Target, a DUF551 domain-containing protein from Providencia (possibly one domain of it): MSDISWIKTGDKLPEDGQWCVVDVDSVILDVACYDDNLHCWQGDSFSYKHGDVKYWLALPELPEGIE

Starting antibody Fv: VH: EVQLVQSGAEVKKPGSSVKVSCKASGGSLDYTTVSWVRQAPGQGLEWMGVILPIFGLTNYAQKFQGRVTITADESTSTAYMELSSLRSEDTAVYYCARDLVYYPGQPYWGQGTLVTVSS VL: NFMLTQPHSVSESPGKTVTISCTRSSGDIGRTRVQWYQQRPGSAPTTVIYEGSKRPSGVPDRFSGSIDSSSNSASLTISGLKTEDEADYYCQSDGNSFLDRVFGGGTKLTVL

The predicted pose of the binder on its target:
Amino acid sequence: MSDISWIKTGDKLPEDGQWCVVDVDSVILDVACYDDNLHCWQGDSFSYKHGDVKYWLALPELPEGIE
Amino acid sequence: EVQLVQSGAEVKKPGSSVKVSCKASGGSLDYTTVSWVRQAPGQGLEWMGVILPIFGLTNYAQKFQGRVTITADESTSTAYMELSSLRSEDTAVYYCARDLVYYPGQPYWGQGTLVTVSS
Amino acid sequence: NFMLTQPHSVSESPGKTVTISCTRSSGDIGRTRVQWYQQRPGSAPTTVIYEGSKRPSGVPDRFSGSIDSSSNSASLTISGLKTEDEADYYCQSDGNSFLDRVFGGGTKLTVL
């Protein structure tokens, strides 16, 4: 098992614009950004309320030139 | 252009294991998932599982849970699929496929690896 | 869990248009990334449509993809049909999580 350290939303929020893997109710994993203005998680297909995401992992930024 | 190059064909006996590699060129695995999909002769595509290499997160199709292990080595941009307790019905072409996680991009497929399981 | 259902086979004459359907059994297909793969005999699949309607560089514009929420289906349309389009076609979507994938059963396209 890898040494994955999930971040609790209650302990720390990601920077505005940071893409994350989000754990929604321990049932669904999705990819989303946190929106500081709306206090919600914005995914490709769904938005989640602040409290619906208990844990998250920061995804790295895409290097320039990746297709 | 991303290219996925898989290891060569294998002939295996029932009860043994096989480990197939899938090396990506022209890009990092950090921004991707890698799926493994197999195709038995004359059959359709059958999804086996996926890895998100940056965190080592995996998910396996129920049919293969307990027999399949998918891993990745980010330093060599290589994903691996190991299938254990092989049976003759595991004879198939095994493909890797890579897609991007959170920005637009097409999936790319490896060339396939034939695994033949026979006595 | 859900299924993606495709017709087993379709056929059409060169120069005509064919549409291959991919119907999702439950949930909303419009909420997922939908890909279409072409597989010629003896070859690996290649992507002809990704994210519902996007075409990779090098894929002719006679290939198009669409989503119909009312029928909960995706469609691959090939116009100006050529003999080289004869292949198996698979739809694929994310499942309920982004680490889940669902494949349709495939459609054999014959160009007569």

The site was largely hydrophobic, spanning target strand residues V21, L29, V31 and L57 and loop residues including I4, W6, W19, S45, F46 and much of the stretch from L59 to I66. Antibody residues carry a VH or VL prefix and are numbered sequentially along each chain. Each variant was compared with the parent sequence, meaning the best design up to that point. All structures and effects on binding described here were computed, and none was measured.

## Variant 1: VH F55M and VH L57I

Two CDR-H2 residues changed together: VH F55, which rested against target I4, V21 and L57, and VH L57, which touched target I4 and W6. The calculation strongly disfavored the pair. No reliable binding geometry emerged, so the new contacts were unknown. A flexible methionine may have covered this hydrophobic patch less well than a ring, but this variant alone could not separate the mutations.

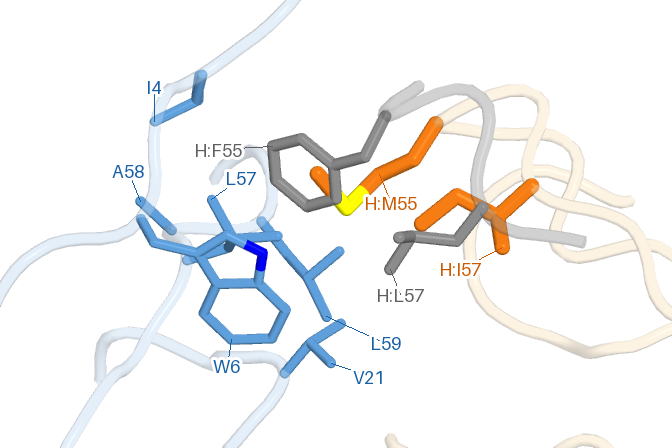
VH F55M and VH L57I, with old side chains in gray, new ones in orange, and target residues including I4, W6, V21 and L57 in blue. Throughout, dashed lines are the polar contacts of just the one model drawn; a bond that most other predictions lack is treated as absent in the text.

## Variant 2: VH L57I

VH L57I alone replaced the leucine beside target I4 and W6. The calculation was indifferent, and the parent sequence stayed. Isoleucine kept both contacts, although some elsewhere dropped out, including the hydrogen bond from VL S97 to target L29. This tolerance suggested that VH F55M, alone or in combination, caused the previous loss.

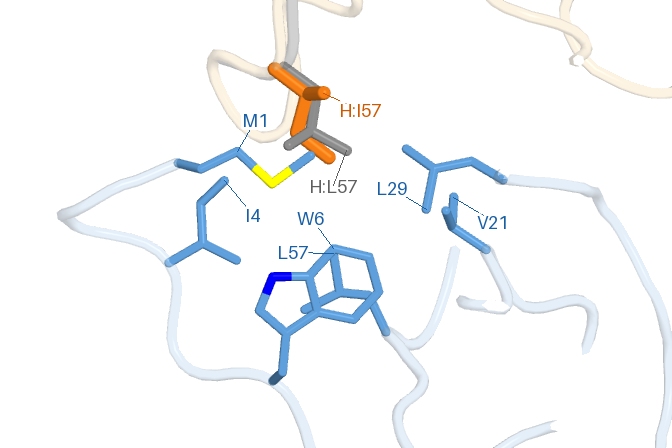
VH L57I beside target I4, W6, V21 and L29.

## Variant 3: VH L57H

Histidine replaced the same leucine against target I4 and W6. This mutation was heavily disfavored, and the complex could not be modelled with confidence. Since leucine and isoleucine both served, the patch probably suited an aliphatic side chain better than a polar ring.

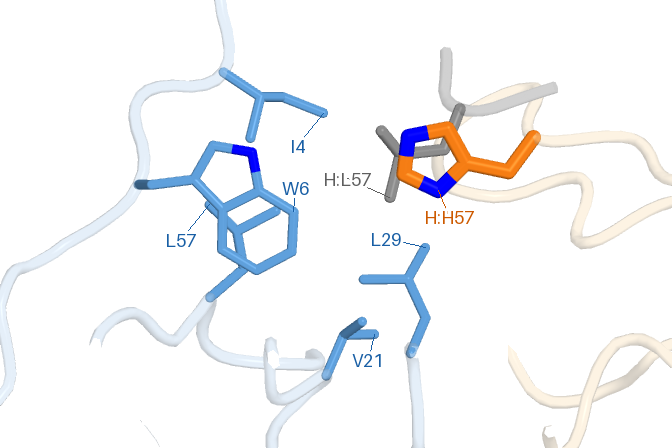
VH L57H with target I4, W6, V21 and L29.

## Variant 4: VH Y102F

In CDR-H3, VH Y102 lay against target W19, V31 and L59 and hydrogen-bonded to the backbone of target P60. Removing its hydroxyl with VH Y102F was disfavored by the calculation. The variant had no dependable pose, but the missing hydrogen bond was a plausible cause.

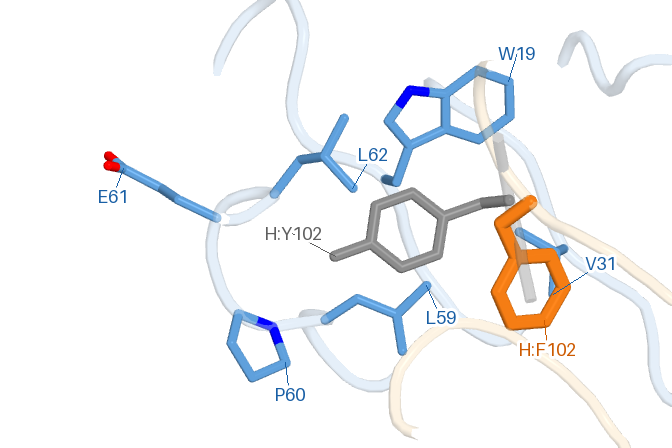
VH Y102F among target W19, V31, L59 and P60.

## Variant 5: VH Y31N

VH Y31N shortened a CDR-H1 residue that stretched across target P60, L62, P63 and I66. It was neither favored nor disfavored and was not kept. Asparagine reached only target P60, so the ring's wider coverage appeared dispensable in this parent sequence.

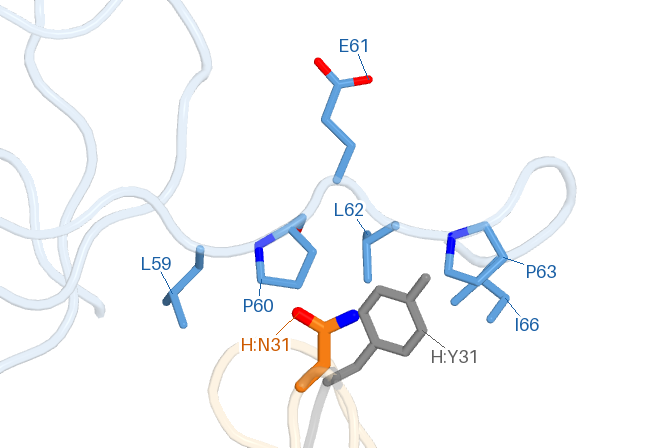
VH Y31N alongside target P60, L62, P63 and I66.

## Variant 6: VL R101K

VL R101K altered a CDR-L3 residue with no lasting target contact. The prediction hardly moved. Lysine also stayed clear of the target, as might be expected for a charge-preserving swap outside the interface. Elsewhere, VL S97 gained packing against target L29, and VH L57 lost touch with target W6.

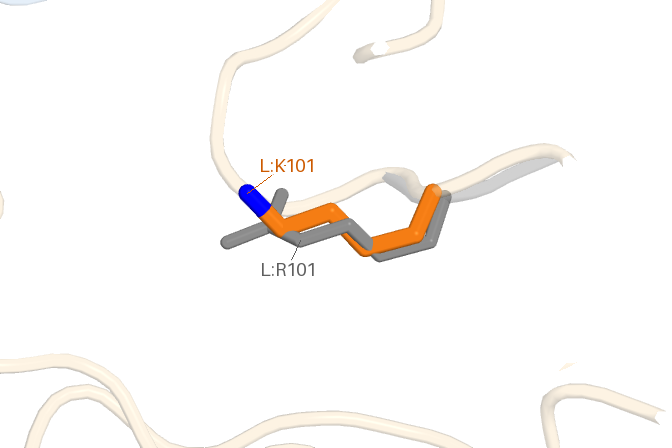
VL R101K, with no target residue near enough to be drawn.

## Variant 7: VH Y103F and VL R31P

VH Y103F changed a residue touching target L62. VL R31P removed an arginine that lay against target S45 and F46 and hydrogen-bonded to S45 through both backbone and side chain. The pair came out level with the parent sequence and was not carried forward. VH F103 touched target L62 and I66, while VL P31 kept the backbone bond and the contact with target F46. Neither the hydroxyl nor the arginine side chain seemed essential, though opposing effects could have cancelled.

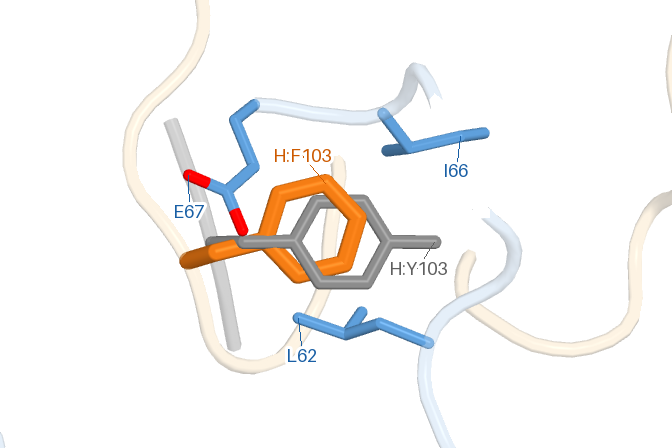
VH Y103F near target L62, I66 and E67.

## Variant 8: VH T32Y and VH Y103I

VH T32Y enlarged a residue with no consistent target contact, and VH Y103I replaced the ring beside target L62. The calculation favored this variant, and it became the parent sequence. VH I103 packed against target L62 and I66, while VH Y32 only grazed I66. Better hydrophobic coverage of this loop may have helped, but phenylalanine had made the same contacts in variant 7 without a gain, and neither mutation could be credited alone.

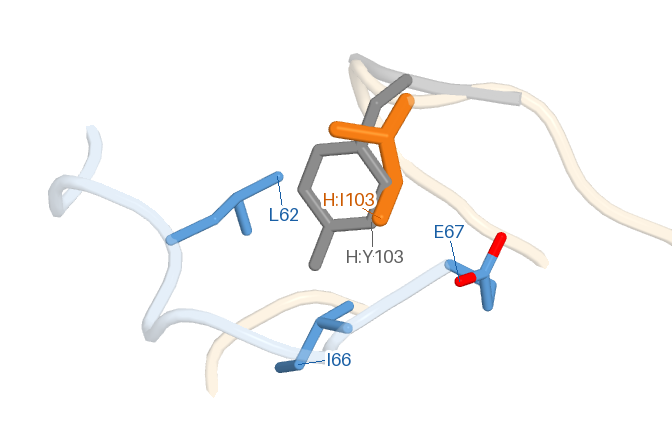
VH Y103I next to target L62, I66 and E67.

## Variant 9: VH L52Y

VH L52Y put a ring in place of a CDR-H2 leucine that just brushed target V21. It was disfavored. Tyrosine packed against target L59 and VH Y31 gained a hydrogen bond to the backbone of target E61, but VH L57 lost target W6. The larger residue may have crowded its neighbors, although the contacts did not clearly explain the result.

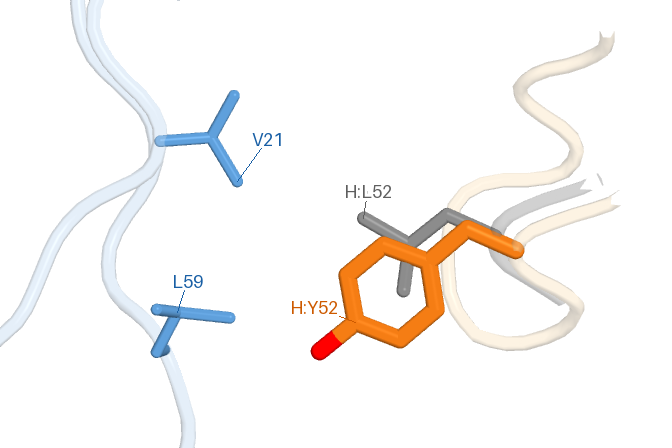
VH L52Y with target V21 and L59.

## Variant 10: VH P104K

VH P104K introduced a positive charge where proline had made glancing contact with target E67. The calculation showed no preference, leaving the parent sequence unchanged. Lysine also only skimmed target E67, apparently forming no stable salt bridge, and VH I103 lost its contact with target L62.

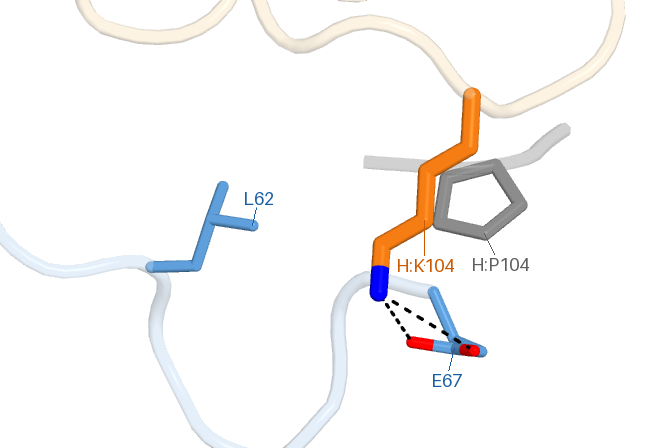
VH P104K near target L62 and E67.

## Variant 11: VH L100K

VH L100, also in marginal contact with target E67, became lysine. This too made little difference to the calculation and was not kept. The lysine found no steady partner, suggesting that a nearby opposite charge was not enough. VH L57 lost target W6, and VL R31 lost some of its interactions with target S45.

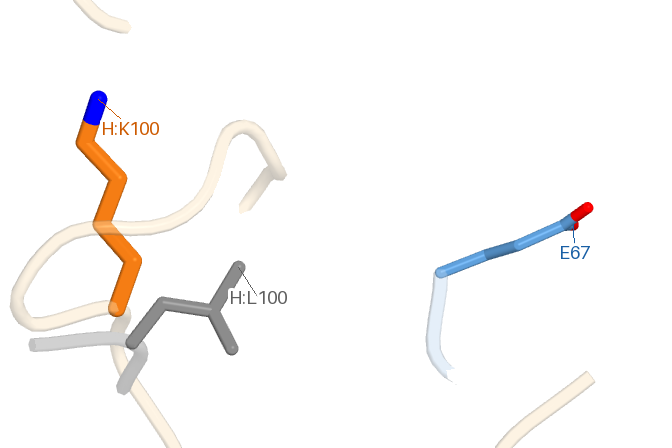
VH L100K and target E67.

## Variant 12: VH Y102L

VH Y102L removed the tyrosine that now touched target W19, L59 and L62 and still bonded to the backbone of target P60. The calculation disfavored it by a wide margin, and no trustworthy pose was obtained. Together with the milder loss for phenylalanine in an earlier parent sequence, this suggested that both ring and hydroxyl contributed.

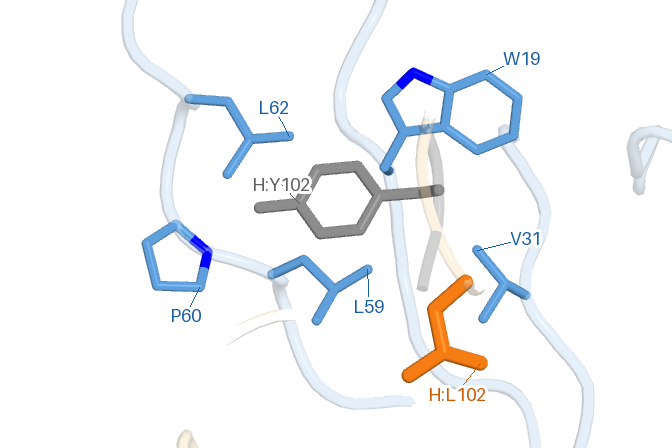
VH Y102L among target W19, L59, P60 and L62.

## Variant 13: VL R31S

VL R31S trimmed the CDR-L1 arginine that contacted target S45 and F46. The computed outcome was neutral, so arginine stayed. Like proline earlier, serine preserved its own backbone's hydrogen bond to target S45 and the packing against target F46. The position probably depended more on backbone placement than on side-chain identity.

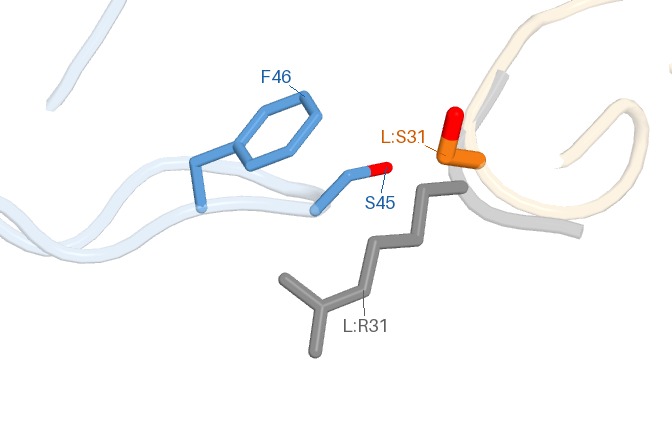
VL R31S beside target S45 and F46.

## Variant 14: VL T32Y

The neighboring VL T32, which scarcely reached target S45, became tyrosine. This mutation was favored by the calculation and joined the parent sequence. The new ring settled against target F46, likely supplying aromatic packing that threonine was too small to provide.

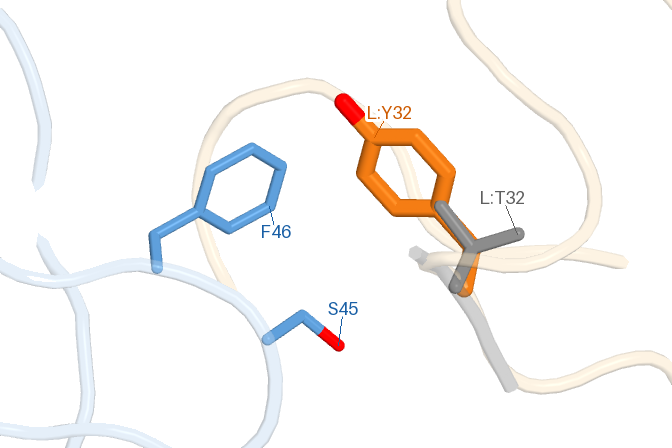
VL T32Y beside target S45 and F46.

## Variant 15: VH Y31E

VH Y31E placed an acid where tyrosine now covered target P60, L62 and P63. The calculation disfavored it. Glutamate retained only target P60, but asparagine had done the same at no cost, so lost packing was an incomplete explanation. A negative charge may have suited this mostly nonpolar loop poorly, especially near target E61, or the position may have mattered more in the newer parent sequence.

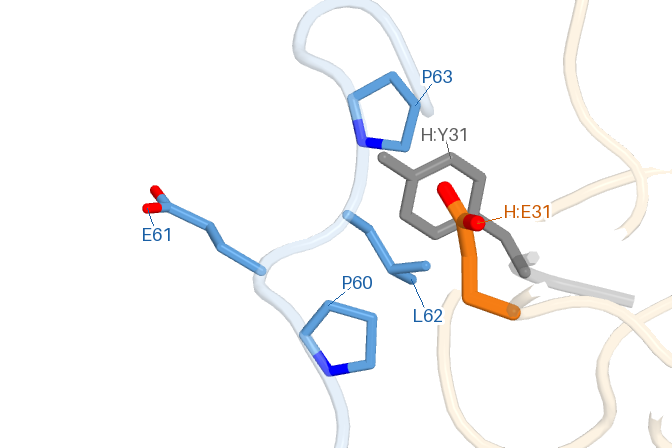
VH Y31E alongside target P60, E61, L62 and P63.

## Variant 16: VH G26N and VH Y31L

VH G26N changed a glycine with no persistent target contact, while VH Y31L replaced the ring over target P60, L62 and P63. Together they were disfavored. VH N26 remained away from the target, and VH L31 kept target P60 and P63 but lost L62. Either a poorer fit of leucine or an effect of losing glycine on the CDR-H1 backbone could have been responsible.

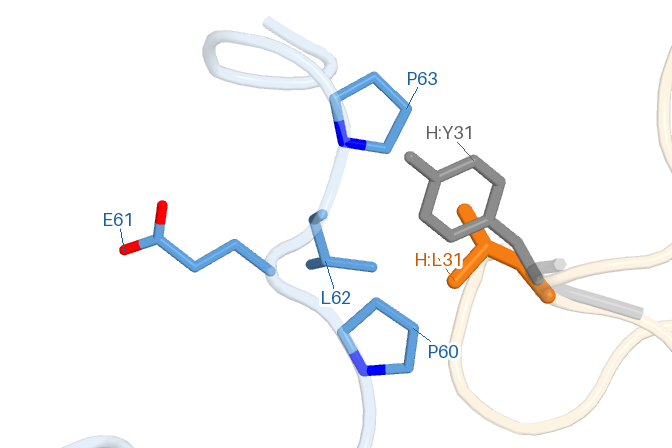
VH Y31L with target P60, E61, L62 and P63.

## Variant 17: VH I103P

VH I103P put proline at the CDR-H3 position that leaned on target L62. It was strongly favored by the calculation and was kept. Proline still touched target L62, but the surrounding contacts shifted: VH L100 gained target L62 and E67, and VH V101 gained target L59. VH Y102 gave up target L59, L62 and its bond to P60, and now lay against target W19, V31 and D44, hydrogen-bonding to D44. Proline restricts the backbone, so it may have held the loop in a better-fitting shape.

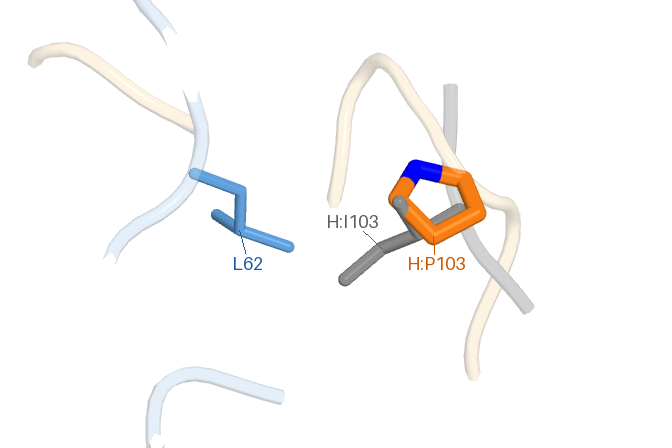
VH I103P against target L62.

## The final design

The best design overall carried VH T32Y, VH Y103P and VL T32Y. The calculation strongly favored it over the start, and its interface was predicted with confidence.

Final sequence: VH: EVQLVQSGAEVKKPGSSVKVSCKASGGSLDYYTVSWVRQAPGQGLEWMGVILPIFGLTNYAQKFQGRVTITADESTSTAYMELSSLRSEDTAVYYCARDLVYPPGQPYWGQGTLVTVSS VL: NFMLTQPHSVSESPGKTVTISCTRSSGDIGRYRVQWYQQRPGSAPTTVIYEGSKRPSGVPDRFSGSIDSSSNSASLTISGLKTEDEADYYCQSDGNSFLDRVFGGGTKLTVL

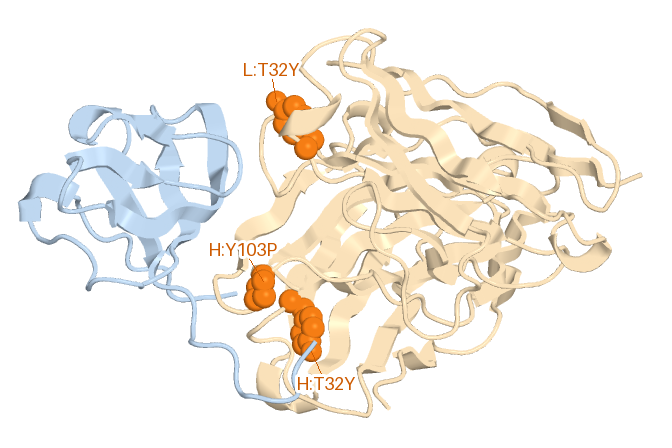
The whole final complex, with the target in pale blue, the binder in pale orange and side chains that differ from the start as orange spheres.

## What the predictions favored

The predictions favored broad hydrophobic coverage supported by hydrogen bonds. In CDR-H2, that meant an aliphatic residue at VH 57 against target I4 and W6, and probably an aromatic one at VH 55 against target V21 and L57. In CDR-H3, it meant tyrosine at VH 102 beside target W19 and proline at VH 103 beside target L62, with VH L100 and VH V101 packing alongside and VH Y108 bonding to target E67.

Tyrosine at VL 32 was favored against target F46, whereas VL 31 accepted quite different side chains that kept its backbone bond to target S45. VL S97 and VL F98 bonded to the backbone of target L29, and the VL F98 ring covered the nearby strand surface, though neither position was varied.

The changes to avoid, by these predictions, were histidine at VH 57, tyrosine at VH 52, glutamate at VH 31, loss of the hydroxyl or ring at VH 102, and probably methionine at VH 55. Lysines placed near target E67 brought no predicted gain in binding.